# Substitutions in a nanobody against a Sphingomonas gamma-glutamylcyclotransferase family protein

The target, a gamma-glutamylcyclotransferase family protein from Sphingomonas: MAAKSSRSNGSDLTDPPLRLFAYGTLRDPLVQQRLFGRDLAGKPDALTGYVLASILIGGAIYPILHPGGSGDRVAGTALAVTGNDLAAADAYEGDDYARIAVTLESGRGAFVYVAAGGRE

The starting nanobody (VHH): QVQLQESGGGLEQAGDSLRLSCAASGLTFSGYPVGWFRQAPGKEREFVAYISPSGSYTYYTNSVKGRFTISRDNAKNTVYLQMNSLKPEDTAVYYCARQPTDDYYPAYIDFAYWGQGTQVTVSS

Folding the sequences together gives this model.
Amino acid sequence: MAAKSSRSNGSDLTDPPLRLFAYGTLRDPLVQQRLFGRDLAGKPDALTGYVLASILIGGAIYPILHPGGSGDRVAGTALAVTGNDLAAADAYEGDDYARIAVTLESGRGAFVYVAAGGRE
Amino acid sequence: QVQLQESGGGLEQAGDSLRLSCAASGLTFSGYPVGWFRQAPGKEREFVAYISPSGSYTYYTNSVKGRFTISRDNAKNTVYLQMNSLKPEDTAVYYCARQPTDDYYPAYIDFAYWGQGTQVTVSS
């Protein structure tokens, strides 16, 4: 019954990073500081099969992804995140966005926020 | 007293350029999103442009993309709208606005602090 949580040196930043593909305001360094308490490491990347569209929220227009065709591609940044960062991002993005798992153009696994409109 | 003041509006010809300014007193733009909006006679106020807190990311309504540029100078507590290739359809009162200080959902709350507007008129 070895306790596995003790391998961290005071932080879970040494765990393999989760990735969040950002194409909107989560890339702003002041947003990152407010939400996560730090700037996040990121690498350029892209997501295929989605189209970049717009949504009106609170009187302003923001980017949002909808499913697209095989020729569609959205450029963005793959951010290194923790589980706590994802919880903060969920609250920040709100009910108009849903988080899903994807494979980026680079082959990296990542999460991304897309339109939450799947009514059934 | 908190005040946003737009300036730089005027009468222009189609194809001309114009730069609007929005200066704030009693509040800061630094660290907060700012937007430009416009209202033509008989129409609802509509979104024109948004700039993120650092200025790194901007968003535009489709009819102005490629023609208008929002920018900010946080040291001067001022936001700008550069309007190029003006069209008669751009005729409106232009307003700047800042989101409130609520940190809960900073990207997705209504704009709360508004200027009085500056008139832009574009003739053909």

Residues are numbered sequentially along each chain, not by an antibody scheme. All structures and outcomes here are computed predictions, with no experiment behind them.

The site has two neighboring parts. One is a largely helical stretch of the target from G24 to L35, including the acidic loop residue D28. The other combines strand residues I57, A60 to P63 and Y97, the G58–G59 turn, and helical Y92 and E93.

In the starting nanobody, CDR2 covers the first part, with S52 and S54 hydrogen bonding to target D28. CDR3 covers the second, with Y108 set among the target's aromatic side chains. Framework residues F37 and F47 rest against target G59 to I61.

Each round changes the baseline, meaning the best design so far, and is compared with it.

## Round 1: S56Q

S56Q brings a large predicted loss. In the baseline, this CDR2 serine only grazes target D28 and P29, yet with glutamine the nanobody cannot be placed reliably. Such light contacts do not explain the result, though a longer side chain may disturb the CDR2 turn. The starting design remains the baseline.

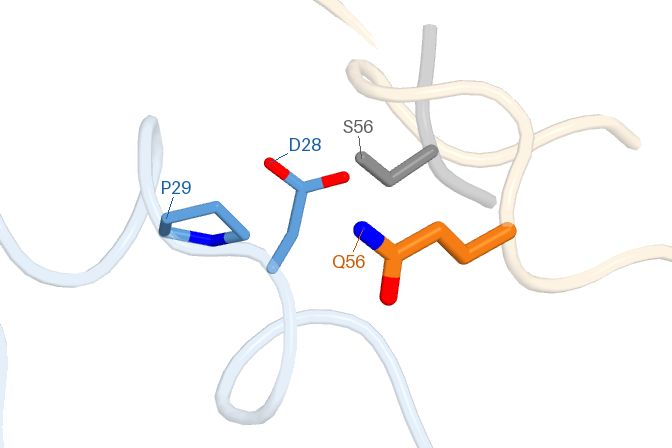
S56Q near target D28 and P29, with the old side chain in gray, the new one in orange and target residues in blue. Dashes in these pictures mark polar contacts in a single prediction; only those that persist from model to model count as bonds in the text.

## Round 2: D110P

D110P greatly improves predicted binding. The CDR3 aspartate hardly reaches target G58, whereas proline packs against it, although binder F37 loses contact with target G59. A glycine turn offers exposed backbone and no charged partner, so a compact nonpolar ring plausibly suits it better than a carboxylate. Proline may also stiffen CDR3. This variant becomes the baseline.

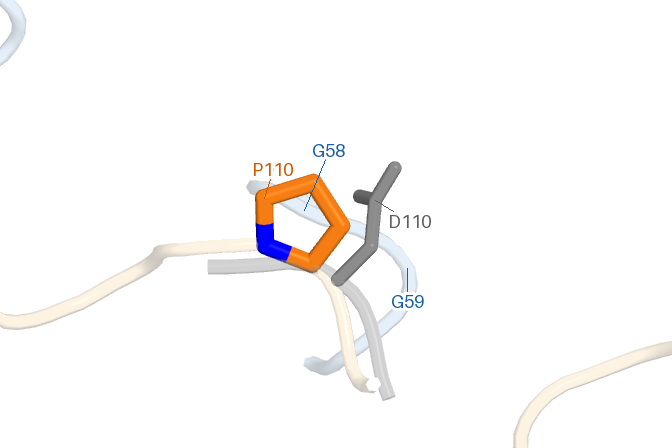
D110P beside target G58 and G59.

## Round 3: G55K

G55K scores far below the baseline. Like glycine, the lysine merely brushes target D28, forming no salt bridge. CDR2 rearranges around it: S56 gains a hydrogen bond to target D28, Y57 trades target D28 for G24 and T25, and S54 and Y59 lose packing on target P29 and T25, respectively. The turn probably depends on glycine's backbone freedom, and G55 stays.

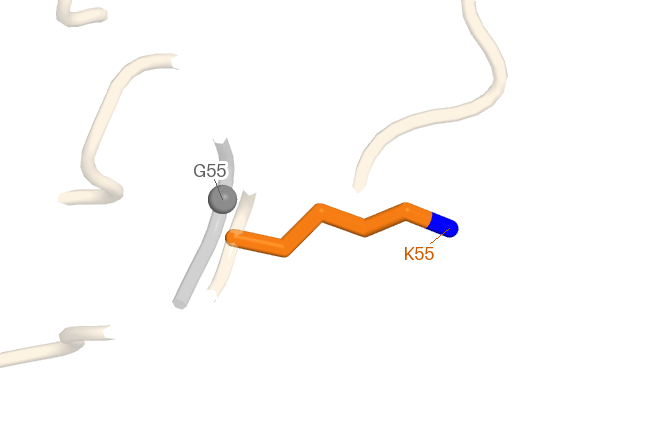
G55K, with no target residue close enough to be drawn.

## Round 4: S30N/Y104N

S30N/Y104N gives a predicted gain. In CDR1, S30 has no consistent target contact, while asparagine just reaches target L30. In CDR3, Y104 skims target Y92, while asparagine makes no lasting contact. Elsewhere, the backbone of binder D102 gains a hydrogen bond to target R34.

The benefit may come indirectly, from how CDR3 settles, and neither substitution can be credited alone. Both join P110 in the baseline.

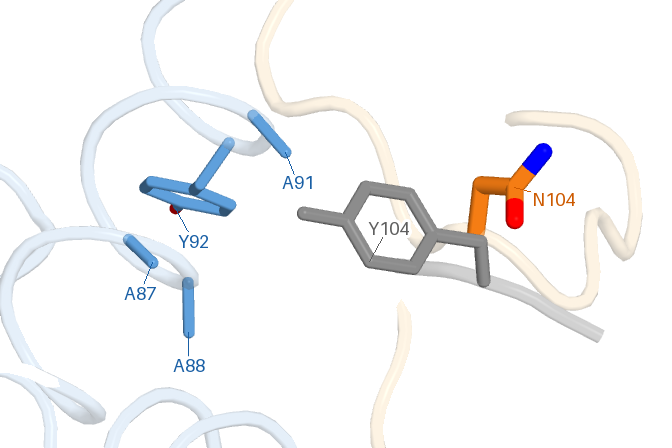
The Y104N substitution near target A87, A88, A91 and Y92.

## Round 5: Y32F/S52F

Y32F/S52F is predicted to destabilize the complex severely. In the baseline, CDR1 residue Y32 lies at the edge of target R34, while S52 packs against target D28 and hydrogen bonds to it. The variant has no dependable binding mode. Putting a bulky ring in place of the serine hydroxyl is the likelier cause, but the pair does not isolate it. Neither change is kept.

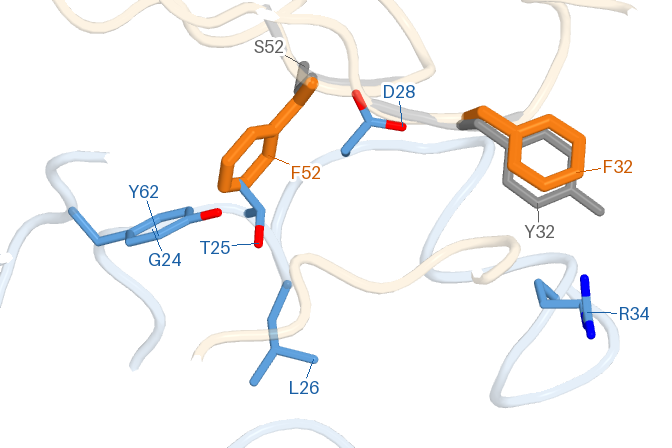
Y32F/S52F overlaid on the baseline pose, near target T25, D28, R34 and Y62.

## Round 6: S52Q

S52Q also sharply reduces predicted binding. Glutamine can donate hydrogen bonds, yet the serine's close fit against target D28 gives way to an uncertain placement of the whole nanobody. This single substitution suggests that polarity is not enough and that the side chain must also be short. S52 is retained.

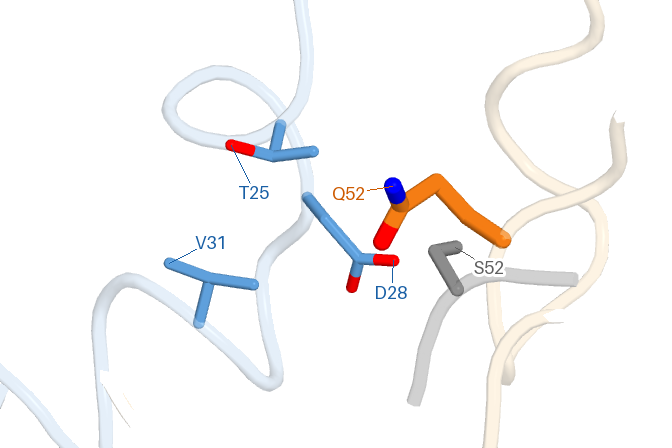
S52Q near target T25, D28 and V31.

## Round 7: P53S

With P53S, the nanobody is a much poorer predicted binder. The CDR2 proline nestles against target D28, L30 and V31, and with serine no clear pose emerges. The ring likely supplies both a nonpolar surface for the leucine and valine and a rigid link between binder S52 and S54. Serine offers neither, and the baseline stands.

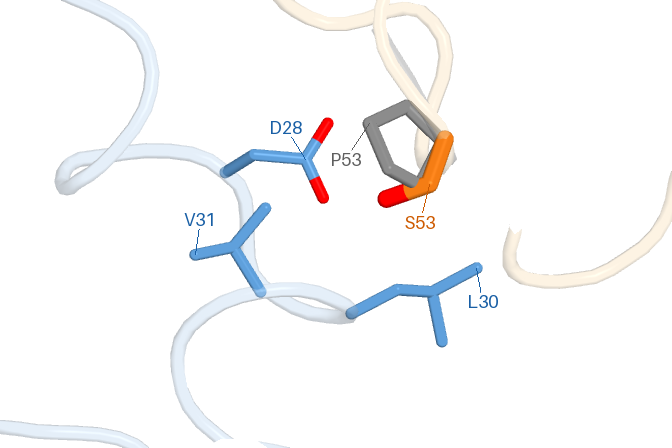
P53S superimposed on the baseline pose, beside target D28, L30 and V31.

## Round 8: Y108H

Y108H reduces predicted binding. The CDR3 tyrosine packs among target I57, Y62, E93 and Y97 and hydrogen bonds to E93. Histidine keeps these neighbors, but its hydrogen bond goes to the E93 backbone, and binder P53 loses contact with target D28. The smaller, more polar ring probably fills this pocket less well. Y108 stays.

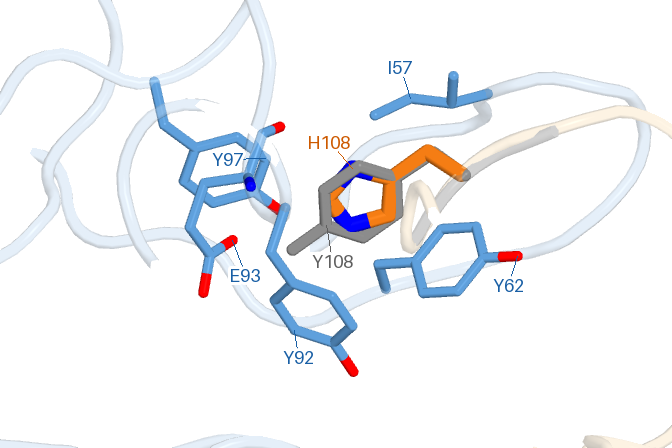
Y108H among target I57, Y62, Y92, E93 and Y97.

## Round 9: P53A/P110E

P53A/P110E produces a large predicted loss. It removes the proline lying against target D28, L30 and V31 along with the one on target G58, and the docking becomes uncertain. Either change could be responsible: serine at binder position 53 fares badly, and glutamate restores the charge that round 2 removes from position 110. Both prolines remain.

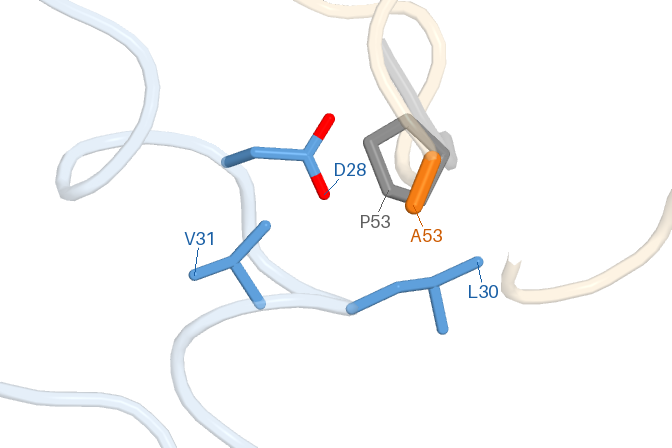
The P53A substitution laid onto the baseline pose, near target D28, L30 and V31.

## Round 10: G31T

G31T scores below the baseline. This CDR1 glycine makes only glancing contact with target L30. With threonine, the backbone hydrogen bonds to target R34, while binder P53 loses its packing on target D28. The branched side chain may nudge neighboring CDR2, so an added hydrogen bond need not mean a better interface. The substitution is dropped.

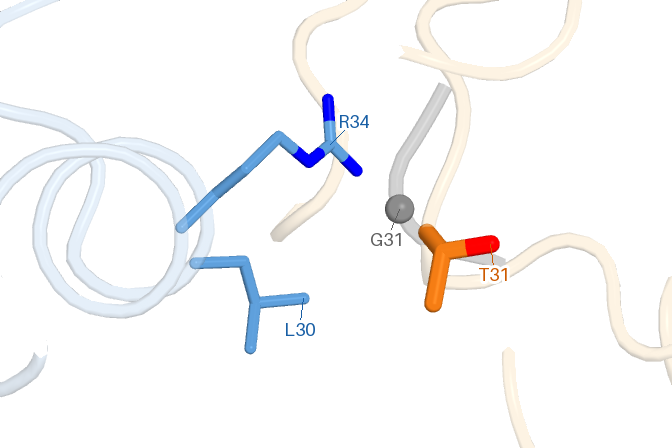
G31T near target L30 and R34.

## Round 11: Y105V

Y105V is predicted to destabilize the complex. In the baseline, this CDR3 tyrosine spans target V31, R34, L35 and Y92, linking the two parts of the site. Valine gives up those contacts and packs against target A91 instead. It is hydrophobic but apparently too short to bridge the helices, so Y105 is kept.

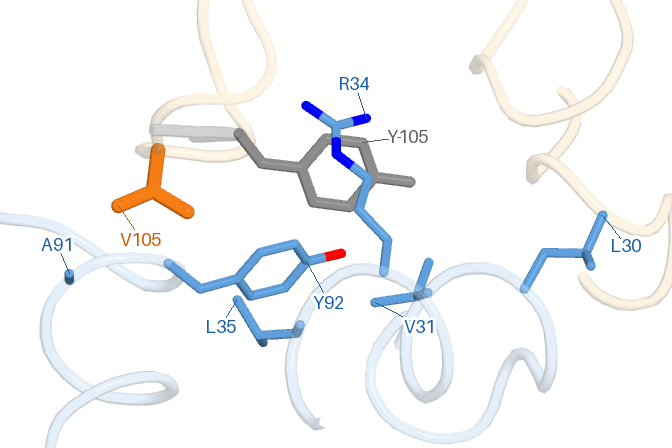
Y105V with target V31, R34, L35, A91 and Y92.

## Round 12: S52N/Y57F

Predicted binding falls steeply with S52N/Y57F. In the baseline, S52 hydrogen bonds to target D28, and Y57, also in CDR2, lies against target R27 and D28. The variant finds no convincing orientation. Even asparagine may be too large at binder position 52, though the missing tyrosine hydroxyl could contribute. The baseline is unchanged.

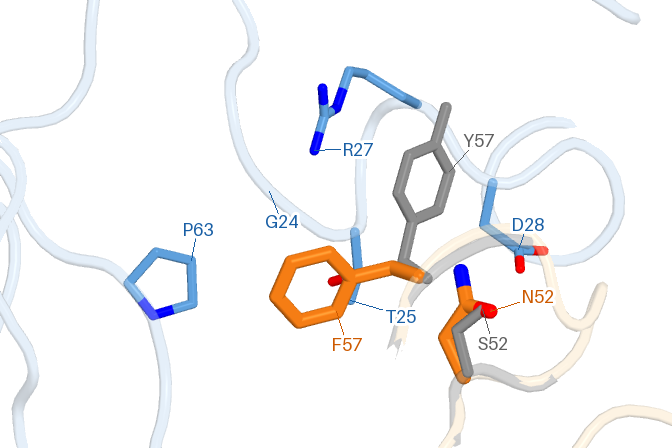
S52N/Y57F overlaid on the baseline pose, near target T25, R27 and D28.

## Round 13: Y32F/S54T

Y32F/S54T is a far poorer predicted binder. F32 loses the tyrosine's faint contact with target R34. T54 preserves the serine's backbone and side-chain hydrogen bonds to target D28, but its packing shifts from target P29 and L30 to D28 and P29.

Nearby, binder Y57 moves from target D28 toward G24 and P63, binder Y59 leaves target T25, and the binder G31 backbone bonds to target R34. Threonine's extra methyl may displace CDR2, but Y32F could share the responsibility. Neither is carried forward.

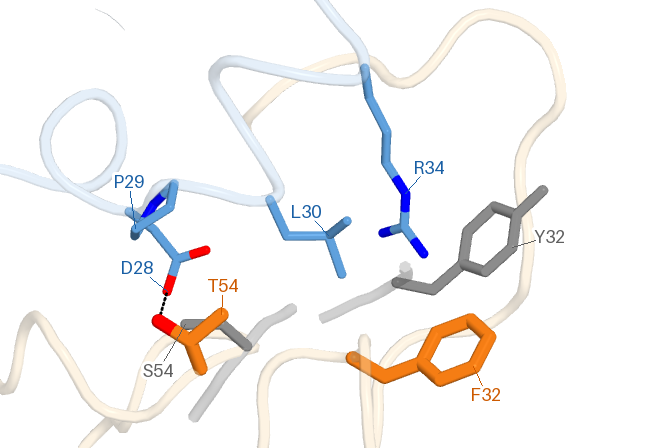
Y32F/S54T near target D28, P29, L30 and R34.

## Round 14: Y105K/Y108P

Y105K/Y108P greatly reduces predicted binding. CDR3 loses both the ring that bridges target V31, R34, L35 and Y92 and the ring seated among target I57, Y62, E93 and Y97. No reliable complex is predicted. Lysine would bring positive charge near target R34, and proline lacks tyrosine's reach and hydroxyl, but their effects cannot be separated. Both tyrosines stay.

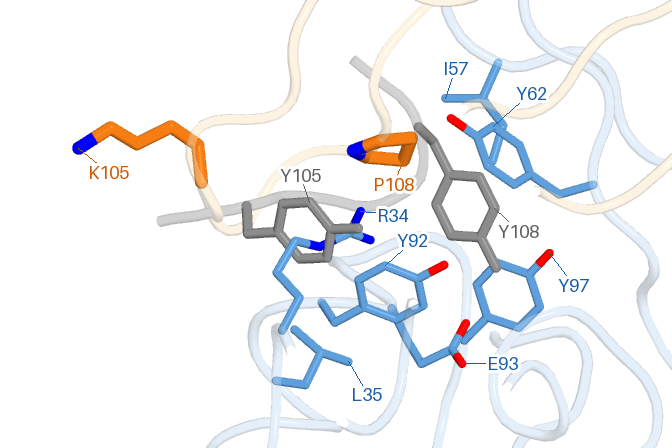
Y105K/Y108P with target R34, L35, I57, Y62, Y92, E93 and Y97.

## Round 15: D102R/D103A

D102R/D103A gives a predicted loss. The backbone hydrogen bond from binder D102 to target R34 disappears, and arginine finds no stable partner. A103, like the aspartate, only grazes target R34, while binder Y105 loses target V31. Making this part of CDR3 more positive beside a target arginine may shift the loop. The pair is not adopted.

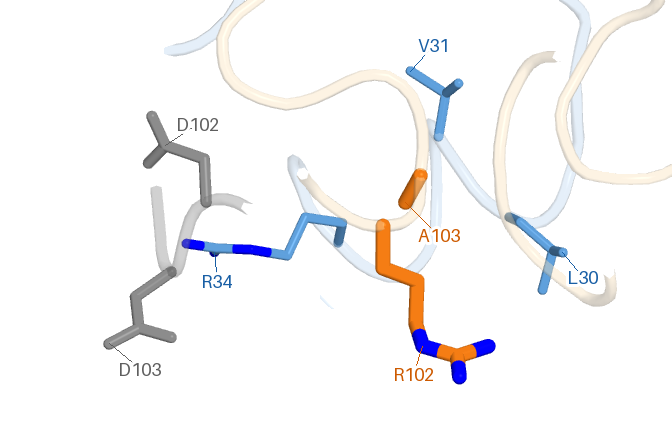
D102R/D103A near target L30, V31 and R34, with the baseline nanobody laid onto the variant's pose.

## Round 16: S52F/Y57P

S52F/Y57P scores far below the baseline. It removes the hydroxyl that bonds to target D28 and the ring that covers target R27 and D28, leaving the pose unresolved. Phenylalanine probably crowds position 52, while proline may distort the CDR2 backbone. Neither substitution is retained.

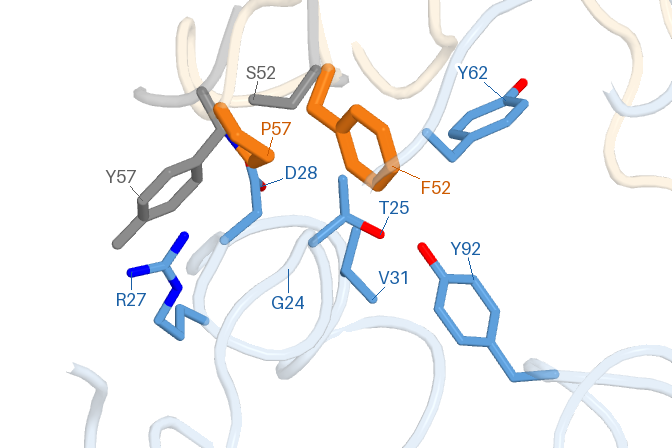
S52F/Y57P superimposed on the baseline pose, near target T25, R27, D28 and V31.

## Round 17: Y57K

Y57K is predicted to destabilize the complex strongly. Tyrosine lays a flat face against target R27 and D28, whereas the lysine variant has no well-defined placement. Lysine might pair with the aspartate, but it lacks that broad surface and may be repelled by the arginine. Y57 remains in the baseline.

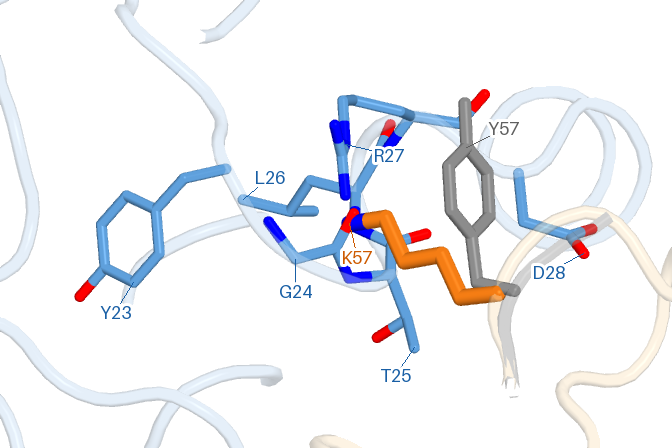
Y57K laid onto the baseline pose, near target T25, R27 and D28.

## Round 18: S52I/Y59H

S52I/Y59H leads to a large predicted loss. In the baseline, S52 bonds to target D28, and Y59 in CDR2 packs against target T25, Y62 and P63. The variant cannot be docked with confidence. Isoleucine is bulkier than serine and has no hydroxyl, so the cost of histidine itself remains unknown. The baseline holds.

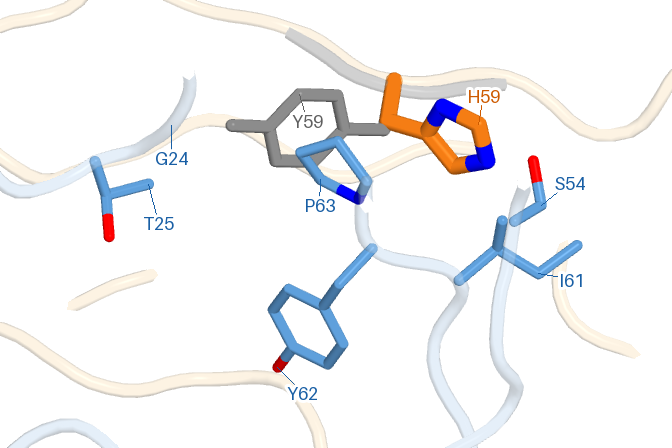
The Y59H substitution overlaid on the baseline pose, near target T25, Y62 and P63.

## The final design

The best design is the round 4 baseline, S30N/Y104N/D110P. It is a far better predicted binder than the start, and its interface is modelled with confidence.

Its sequence: QVQLQESGGGLEQAGDSLRLSCAASGLTFNGYPVGWFRQAPGKEREFVAYISPSGSYTYYTNSVKGRFTISRDNAKNTVYLQMNSLKPEDTAVYYCARQPTDDNYPAYIPFAYWGQGTQVTVSS

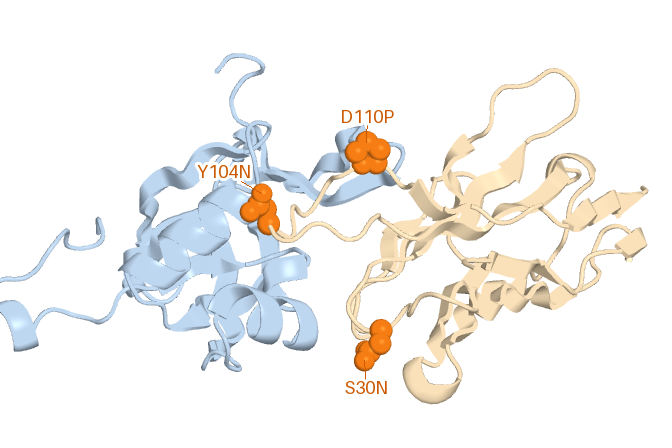
The final complex, with the target in pale blue, the nanobody in pale orange and the side chains that differ from the start as orange spheres.

## What this target wants from a binder

Around target D28, the predictions favor a compact, precisely shaped CDR2: small hydroxyl side chains at S52 and S54, proline at 53 against target L30 and V31, and tyrosine at 57 against target R27. Every variant with a larger residue at binder position 52 fares much worse, as do those enlarging G55 or S56, although these barely meet the target.

In CDR3, the predictions favor large aromatic side chains. Y105 bridges the target helices, and Y108 fills the pocket beside target Y62 and Y97 while bonding to E93. Proline is preferred to aspartate at 110, against target G58. The asparagines at binder positions 30 and 104 are supported only as a pair, as is keeping D102 and D103 near target R34. Binder F47, Y50, Y59, Q99, A107 and F111 complete the modelled interface, though none is varied alone.

The predictions argue against adding bulk to the CDR2 turn or binder G31, shrinking the CDR3 tyrosines, and placing lysine at 55 or 57 simply because an aspartate lies nearby. They favor preserving the central contacts and adjusting lightly engaged positions outside CDR2.